Minibinder design against a large polyvalent protein-associated domain

The target is a large polyvalent protein-associated domain-containing protein from Enterococcaceae, possibly just one domain of it. The site is a mostly helical surface with an adjoining loop, mixing charged, polar and aromatic side chains.

Target sequence: MSVLDHDIKFRYQLLDRMRQDVGYCIRLIRNDKEENRKGDYTFLLNNHLWGGQEDHFKTMIDIWNSFSEEEKPEWYSLQQLNHDKAELEEISGMTLG

Starting 80-residue minibinder: MSEEQKKKFEEQKKKAKEAIEKFKEKLKKEGASEKIIEELTDNFEAELNNIKYDPDYLFEAIKGLIRATYYYYKRLKKKQ

Co-folded model of the target and the binder:
């Protein structure tokens, strides 16, 4: 069953969860940098991002675009999604899909 | 997984389950029927089991699930 086949409730929940996964990764990486540690974040991202590093943001975008204008959640935006992606790419040194 | 990590997972699961029950009571106090509460939370058990690798994240993820579900519930109320 595709993510997009689920009802609005589930797509809200999944989008928020995927957004939180990104935010958690960002916080962990920033903590490492604040403690002057450098790392390879492949393992972290593979364990926390849905479908791995390449599919997570693509899926978030698909969910976002699946909402009609009145269905779109007020707690997020495509602008914030793109910002979160860029931030994670910058601090991790990785290219995400 | 170490025994310390397993203990941490169980502690975080307990806190998450308590938060879920408090959320259900909040919905009931706001007038949600038992049927609506069940429909809103029918996937919470699966989500509790979805975080197997990081006990420090489990409770935070469940709080987010509750938040997203509550925003959806508020949309349902506005349509009534």
């Amino acid at each position: 069953m595709s993510v997009l086949d689920h009802d609005i409730k589930f797509r809200y929940q999944l989008l928020d969860r995927m957004r939180q996964d990104v935010g958690y990764c960002i916080r962990l990486i920033r903590n490492d940098k604040e403690e002057n540690r450098k790392g390879d974040y492949t393992f972290l991202l593979n364990n926390h991002l849905w479908g791995g590093q390449e599919d997570h943001f693509k899926t978030m975008i698909d969910i976002w675009n699946s909402f009609s204008e009145e269905e779109k959640p007020e707690w997020y935006s495509l602008q914030q999604l793109n910002h979160d992606k860029a931030e994670l790419e910058e601090i991790s040194g990785m290219t995400l899909g | 997984m170490s025994e310390e990590q397993k203990k941490k997972f169980e502690e975080q699961k307990k806190k998450a389950k308590e938060a879920i029950e408090k959320f259900k009571e909040k919905l009931k106090k706001e007038g949600a029927s038992e049927k609506i509460i069940e429909e809103l939370t029918d996937n919470f058990e699966a989500e509790l089991n979805n975080i197997k690798y990081d006990p420090d994240y489990l409770f935070e993820a469940i709080k987010g699930l509750i938040r997203a579900t509550y925003y959806y519930y508020k949309r349902l109320k506005k349509k009534q």

The binder's second and third helices, and the loop between them, face the target. All structures and binding effects here are computed and may be mistaken. Each design adds replacements to the current lead, initially the starting binder, and is compared with it.

With N50D+G64R, predicted binding is far weaker. Binder N50, in the second helix, has no steady target contact, while G64, in the third, only grazes target D16 and Q20. The new complex cannot be modelled reliably. Arginine may crowd the interface, but the two replacements cannot be judged separately.

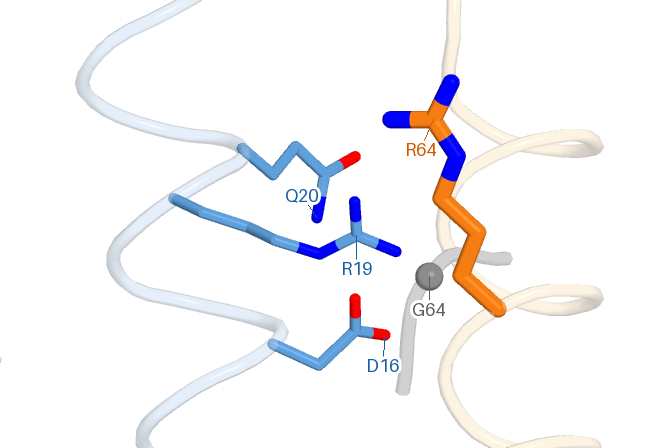
G64R near target D16, R19 and Q20, with the old side chain gray, the new one orange and target residues blue. The close-ups each come from a single predicted structure, whose polar contacts are dashed; only those that persist from model to model count as bonds in the text.

E39K+T69S comes out behind in the prediction. In the second helix, K39 keeps the backbone hydrogen bond to target K9 and adds a salt bridge to target D7, but puts its positive charge beside K9. In the third, S69 preserves threonine's hydrogen bond to target Q13. Charge repulsion or the lost methyl group could be responsible.

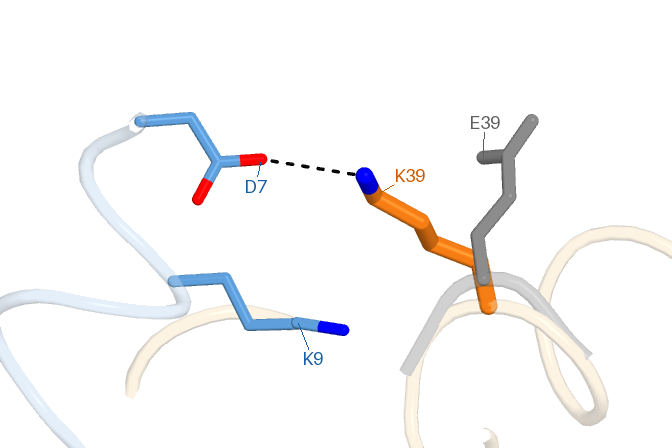
E39K with target D7 and K9.

Y57R+R75L, both in the third helix, is predicted to be beneficial and becomes the current lead. Y57 lies against target Q20, D21 and Y24 and hydrogen bonds to D21. Arginine keeps the Y24 contact and forms a salt bridge with D21, despite approaching the positive target R17. L75 gives up arginine's hydrogen bonds to target Y12 and the E70 backbone but still rests against Y12 and E71. Either the new charge pair or the nonpolar packing might supply the gain.

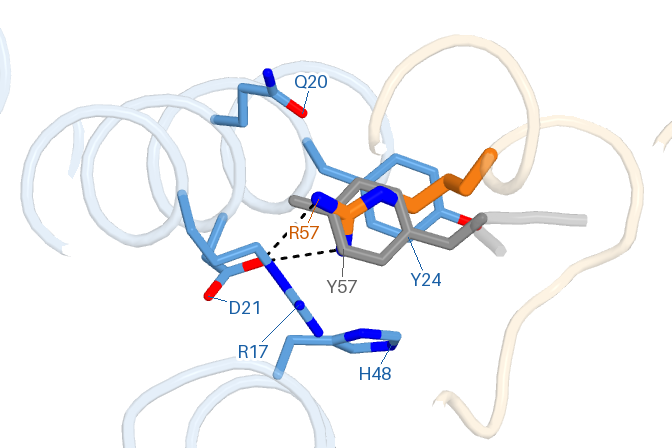
Y57R among target R17, Q20, D21, Y24 and H48.

A61G+L75D falls far behind in the prediction, with no dependable binding arrangement. Binder A61 hardly reaches target Q20, but glycine could destabilize the third helix there. Aspartate at 75 would trade leucine's packing for a negative charge near target E70 and E71. Both are plausible liabilities.

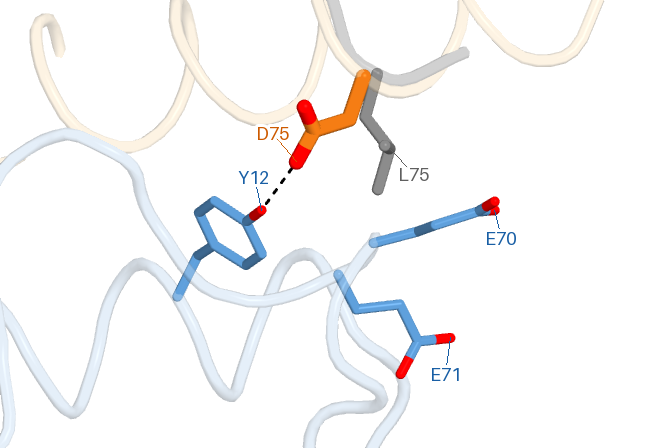
L75D beside target Y12, E70 and E71.

For Y71S, predicted binding is stronger, and the replacement joins the current lead. The third-helix tyrosine covers target Y12 and loop residues P73, E74 and W75, and hydrogen bonds to the target K72 backbone. Serine still touches Y12 and now hydrogen bonds to E74 and W75. Binder K74 also gains a salt bridge to target E74, while binder E47 loses one to target R17. The new polar contacts with the loop may explain the improvement.

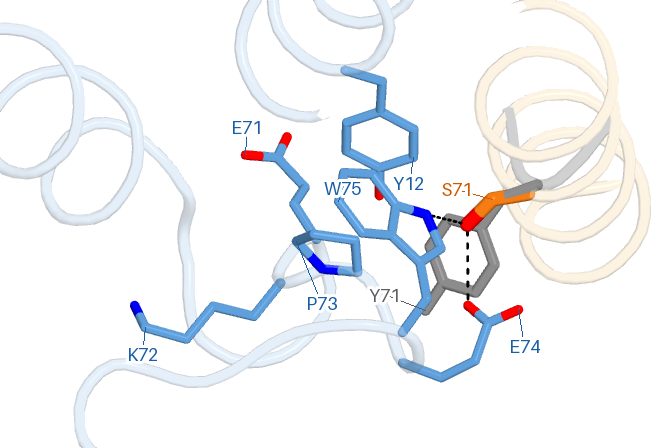
Y71S with target Y12 and the stretch from E71 to W75.

A68Y+Y72F is predicted to be strongly deleterious. In the lead's third helix, A68 sits against target Y12 and Q13, and Y72 against target I8, K9 and Y12. No convincing complex emerges for the variant. Fitting a ring into alanine's space seems more disruptive than removing a hydroxyl, though neither is tested alone.

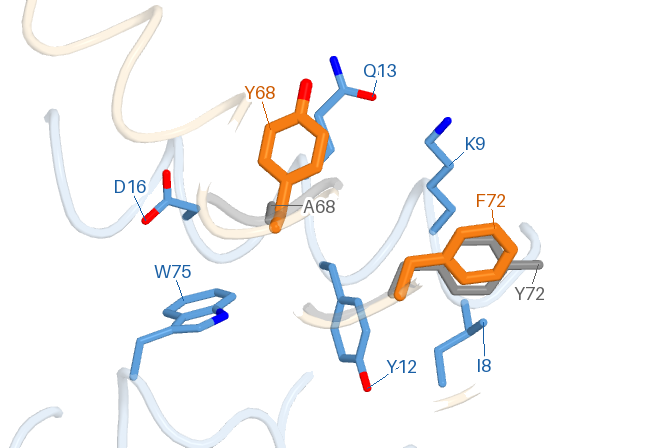
A68Y+Y72F with target I8, K9, Y12, Q13, D16 and W75.

D42T+A61V leaves predicted binding about the same, so the lead stands. Threonine in the second helix loses aspartate's salt bridge to target K9. Valine reaches target R17, which alanine does not, and binder E47 pairs with R17 again. The loss and gains may cancel.

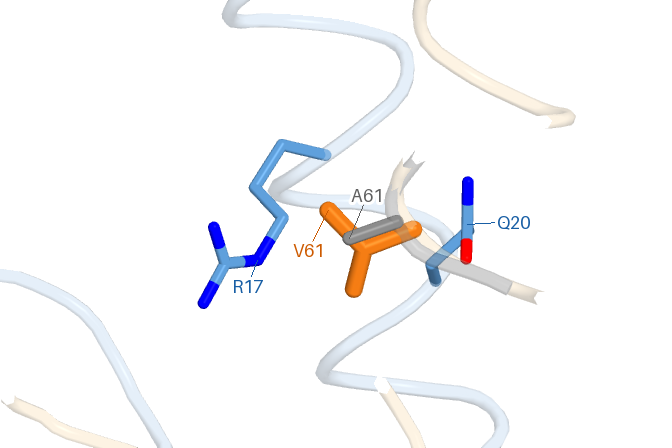
A61V near target R17 and Q20.

With G64Y+L75V, predicted binding is much weaker. Y64 presses against target D16, R19 and Q20, whereas V75 scarcely reaches the target, losing leucine's packing on I8, E70 and E71. Valine may be too short, and tyrosine may add contacts at the expense of overall fit.

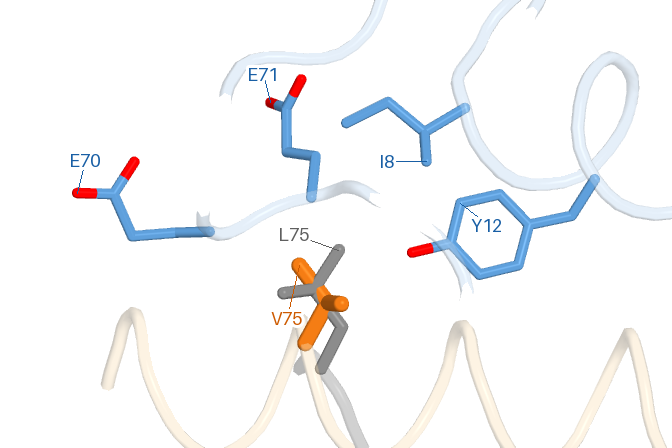
L75V with target I8, Y12, E70 and E71.

G64I on its own comes out behind in the prediction. Isoleucine packs against target D16 and Q20, but farther along the helix, binder R67 loses target W75, binder A68 exchanges target Y12 for D16, and binder S71 loses its hydrogen bond to target E74. This suggests that bulk at 64 shifts the helix, and that glycine lets it sit close.

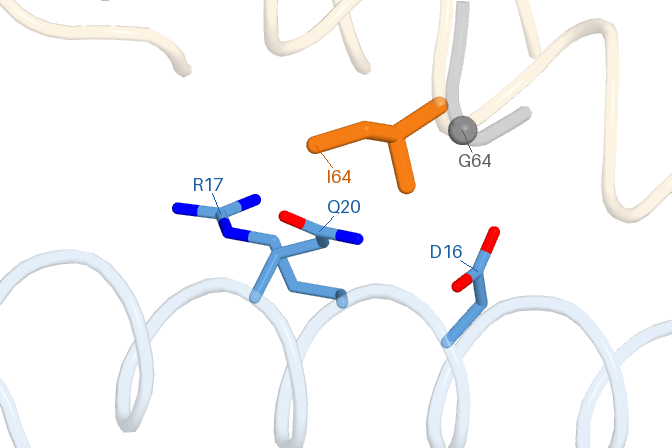
G64I beside target D16, R17 and Q20.

N43P+G64L is predicted to be highly deleterious, and its placement on the target is uncertain. Proline removes the side chain through which binder N43 hydrogen bonds to target Q13, and could distort the second helix. Leucine again adds bulk at 64. Either could be at fault.

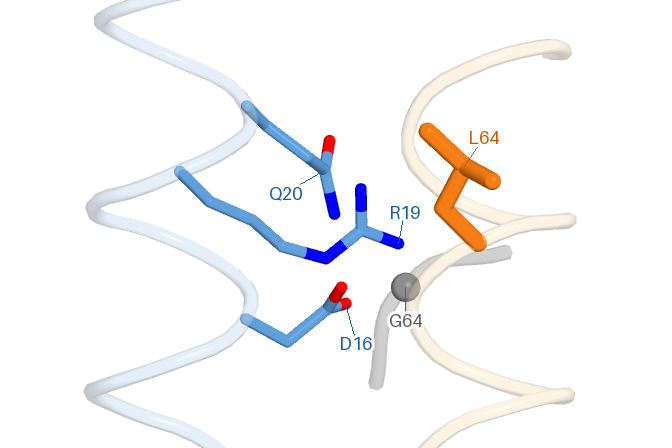
G64L near target D16, R19 and Q20.

E60R+A61V comes out ahead in the prediction and is carried forward. Third-helix position 60 keeps its backbone hydrogen bond to target Q20, and arginine now lies against target R27 despite their like charges. V61 again contacts target R17, and the salt bridge from binder E47 to R17 returns. Unlike the earlier valine design, this one retains binder D42, so the gain cannot be assigned to R60 alone.

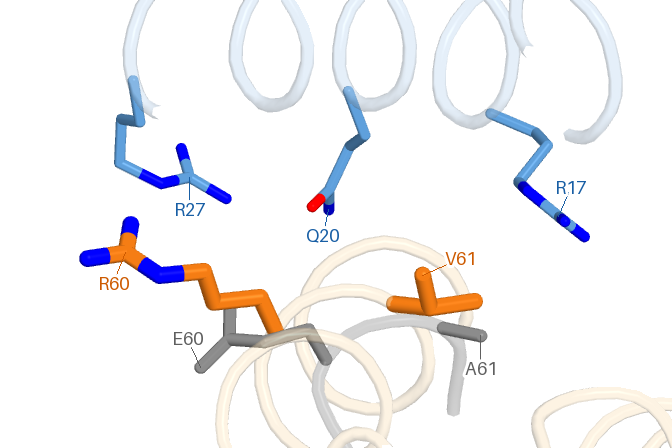
E60R+A61V with target R17, Q20 and R27.

R57H makes predicted binding stronger and enters the current lead. Histidine swaps the salt bridge to target D21 for a hydrogen bond, keeps target Y24 and adds packing on target Q20. Binder N50 gains a hydrogen bond to target R17, and binder loop residue Y53 settles against target Y24 and H48. A compact, largely neutral ring probably suits this spot by bonding to D21 without repelling R17.

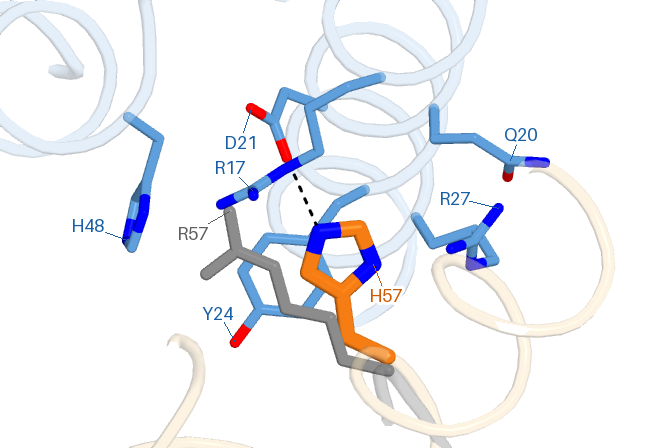
R57H among target R17, Q20, D21, Y24, R27 and H48.

R60D is predicted to be deleterious. Although its charge complements target R27, the short aspartate makes almost no contact with it, where arginine packs against it. Binder N50 and I51 also lose their contacts with target R17. Reach appears to matter more here than opposite charge.

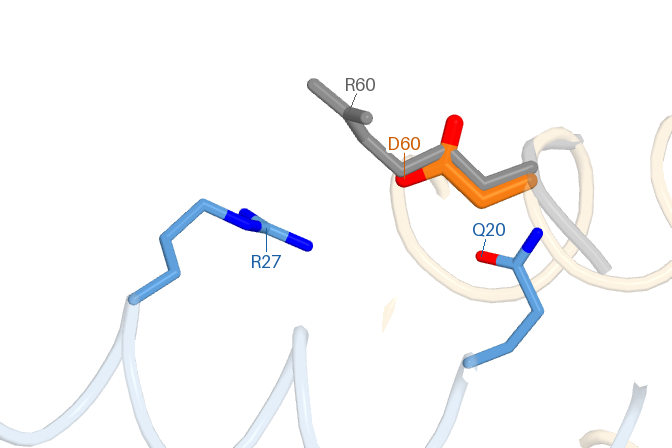
R60D with target Q20 and R27.

L65Q is neutral in the prediction and is not kept. Like leucine, glutamine rests on target Q13 from the third helix, and it adds hydrogen bonds to target D16 and the Q13 backbone. Binder L75, meanwhile, loses target I8. The cost of burying a polar group may offset the new bonds.

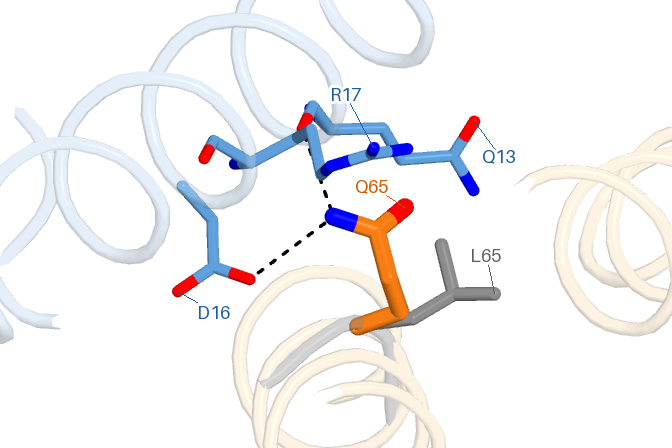
L65Q beside target Q13, D16 and R17.

For I20F+S71K, predicted binding is far weaker, and no reliable complex is modelled. Binder I20, in the first helix, has no steady target contact, so phenylalanine might disturb the binder's own fold. Lysine at 71 removes the hydroxyl that bonds to target E74 and W75. Their separate effects are unknown.

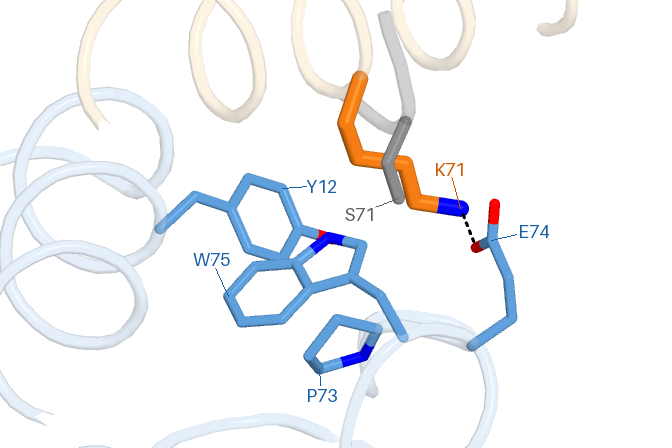
S71K with target Y12, P73, E74 and W75.

S71W comes out about level in the prediction, leaving the lead unchanged. Tryptophan gives up serine's hydrogen bonds to the loop, but bonds to target Y12 and spreads over Y12 and target K72 through W75. Broad packing may compensate, so smallness is not required here. The contacts do not explain why tryptophan matches serine when tyrosine does not.

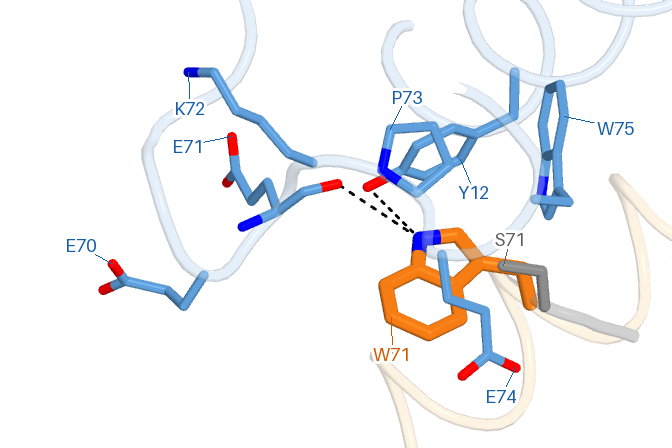
S71W with target Y12 and the stretch from E70 to W75.

The best design overall carries Y57H+E60R+A61V+Y71S+R75L. Its predicted binding is far stronger than the starting binder's, and its interface is modelled with confidence.

Final sequence: MSEEQKKKFEEQKKKAKEAIEKFKEKLKKEGASEKIIEELTDNFEAELNNIKYDPDHLFRVIKGLIRATYSYYKLLKKKQ

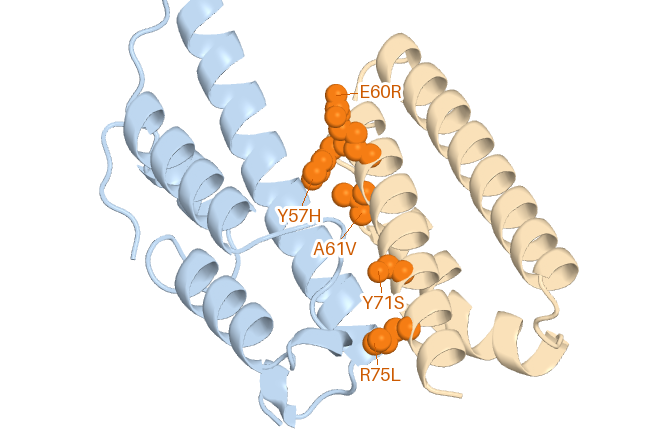
The final complex, with the target pale blue, the binder pale orange and side chains that differ from the start as orange spheres.

The predictions favor a third helix lying close along the target. At binder 57 they prefer histidine, bonding to target D21 and packing on Q20 and Y24. At 60, long arginine against target R27 does better than aspartate. At 71, either serine bonding to the target loop or tryptophan covering it serves. Valine at 61, against target R17, and leucine at 75, against target I8 and E71, belong to the best design, though neither is tested alone. Position 65 accepts leucine or glutamine.

The modelled interface also rests on salt bridges from binder D42, E47, R67, K74 and K79 to target K9, R17, D16, E74 and E71, respectively. Binder N43 and T69 hydrogen bond to target Q13, and the binder's Y53 and Y72 pack at opposite ends of the site.

The clearest thing to avoid, on these predictions, is bulk in place of binder G64. Evidence from paired replacements also cautions against a large ring at 68, a short or acidic residue at 75, and helix-disrupting proline at 43 or glycine at 61.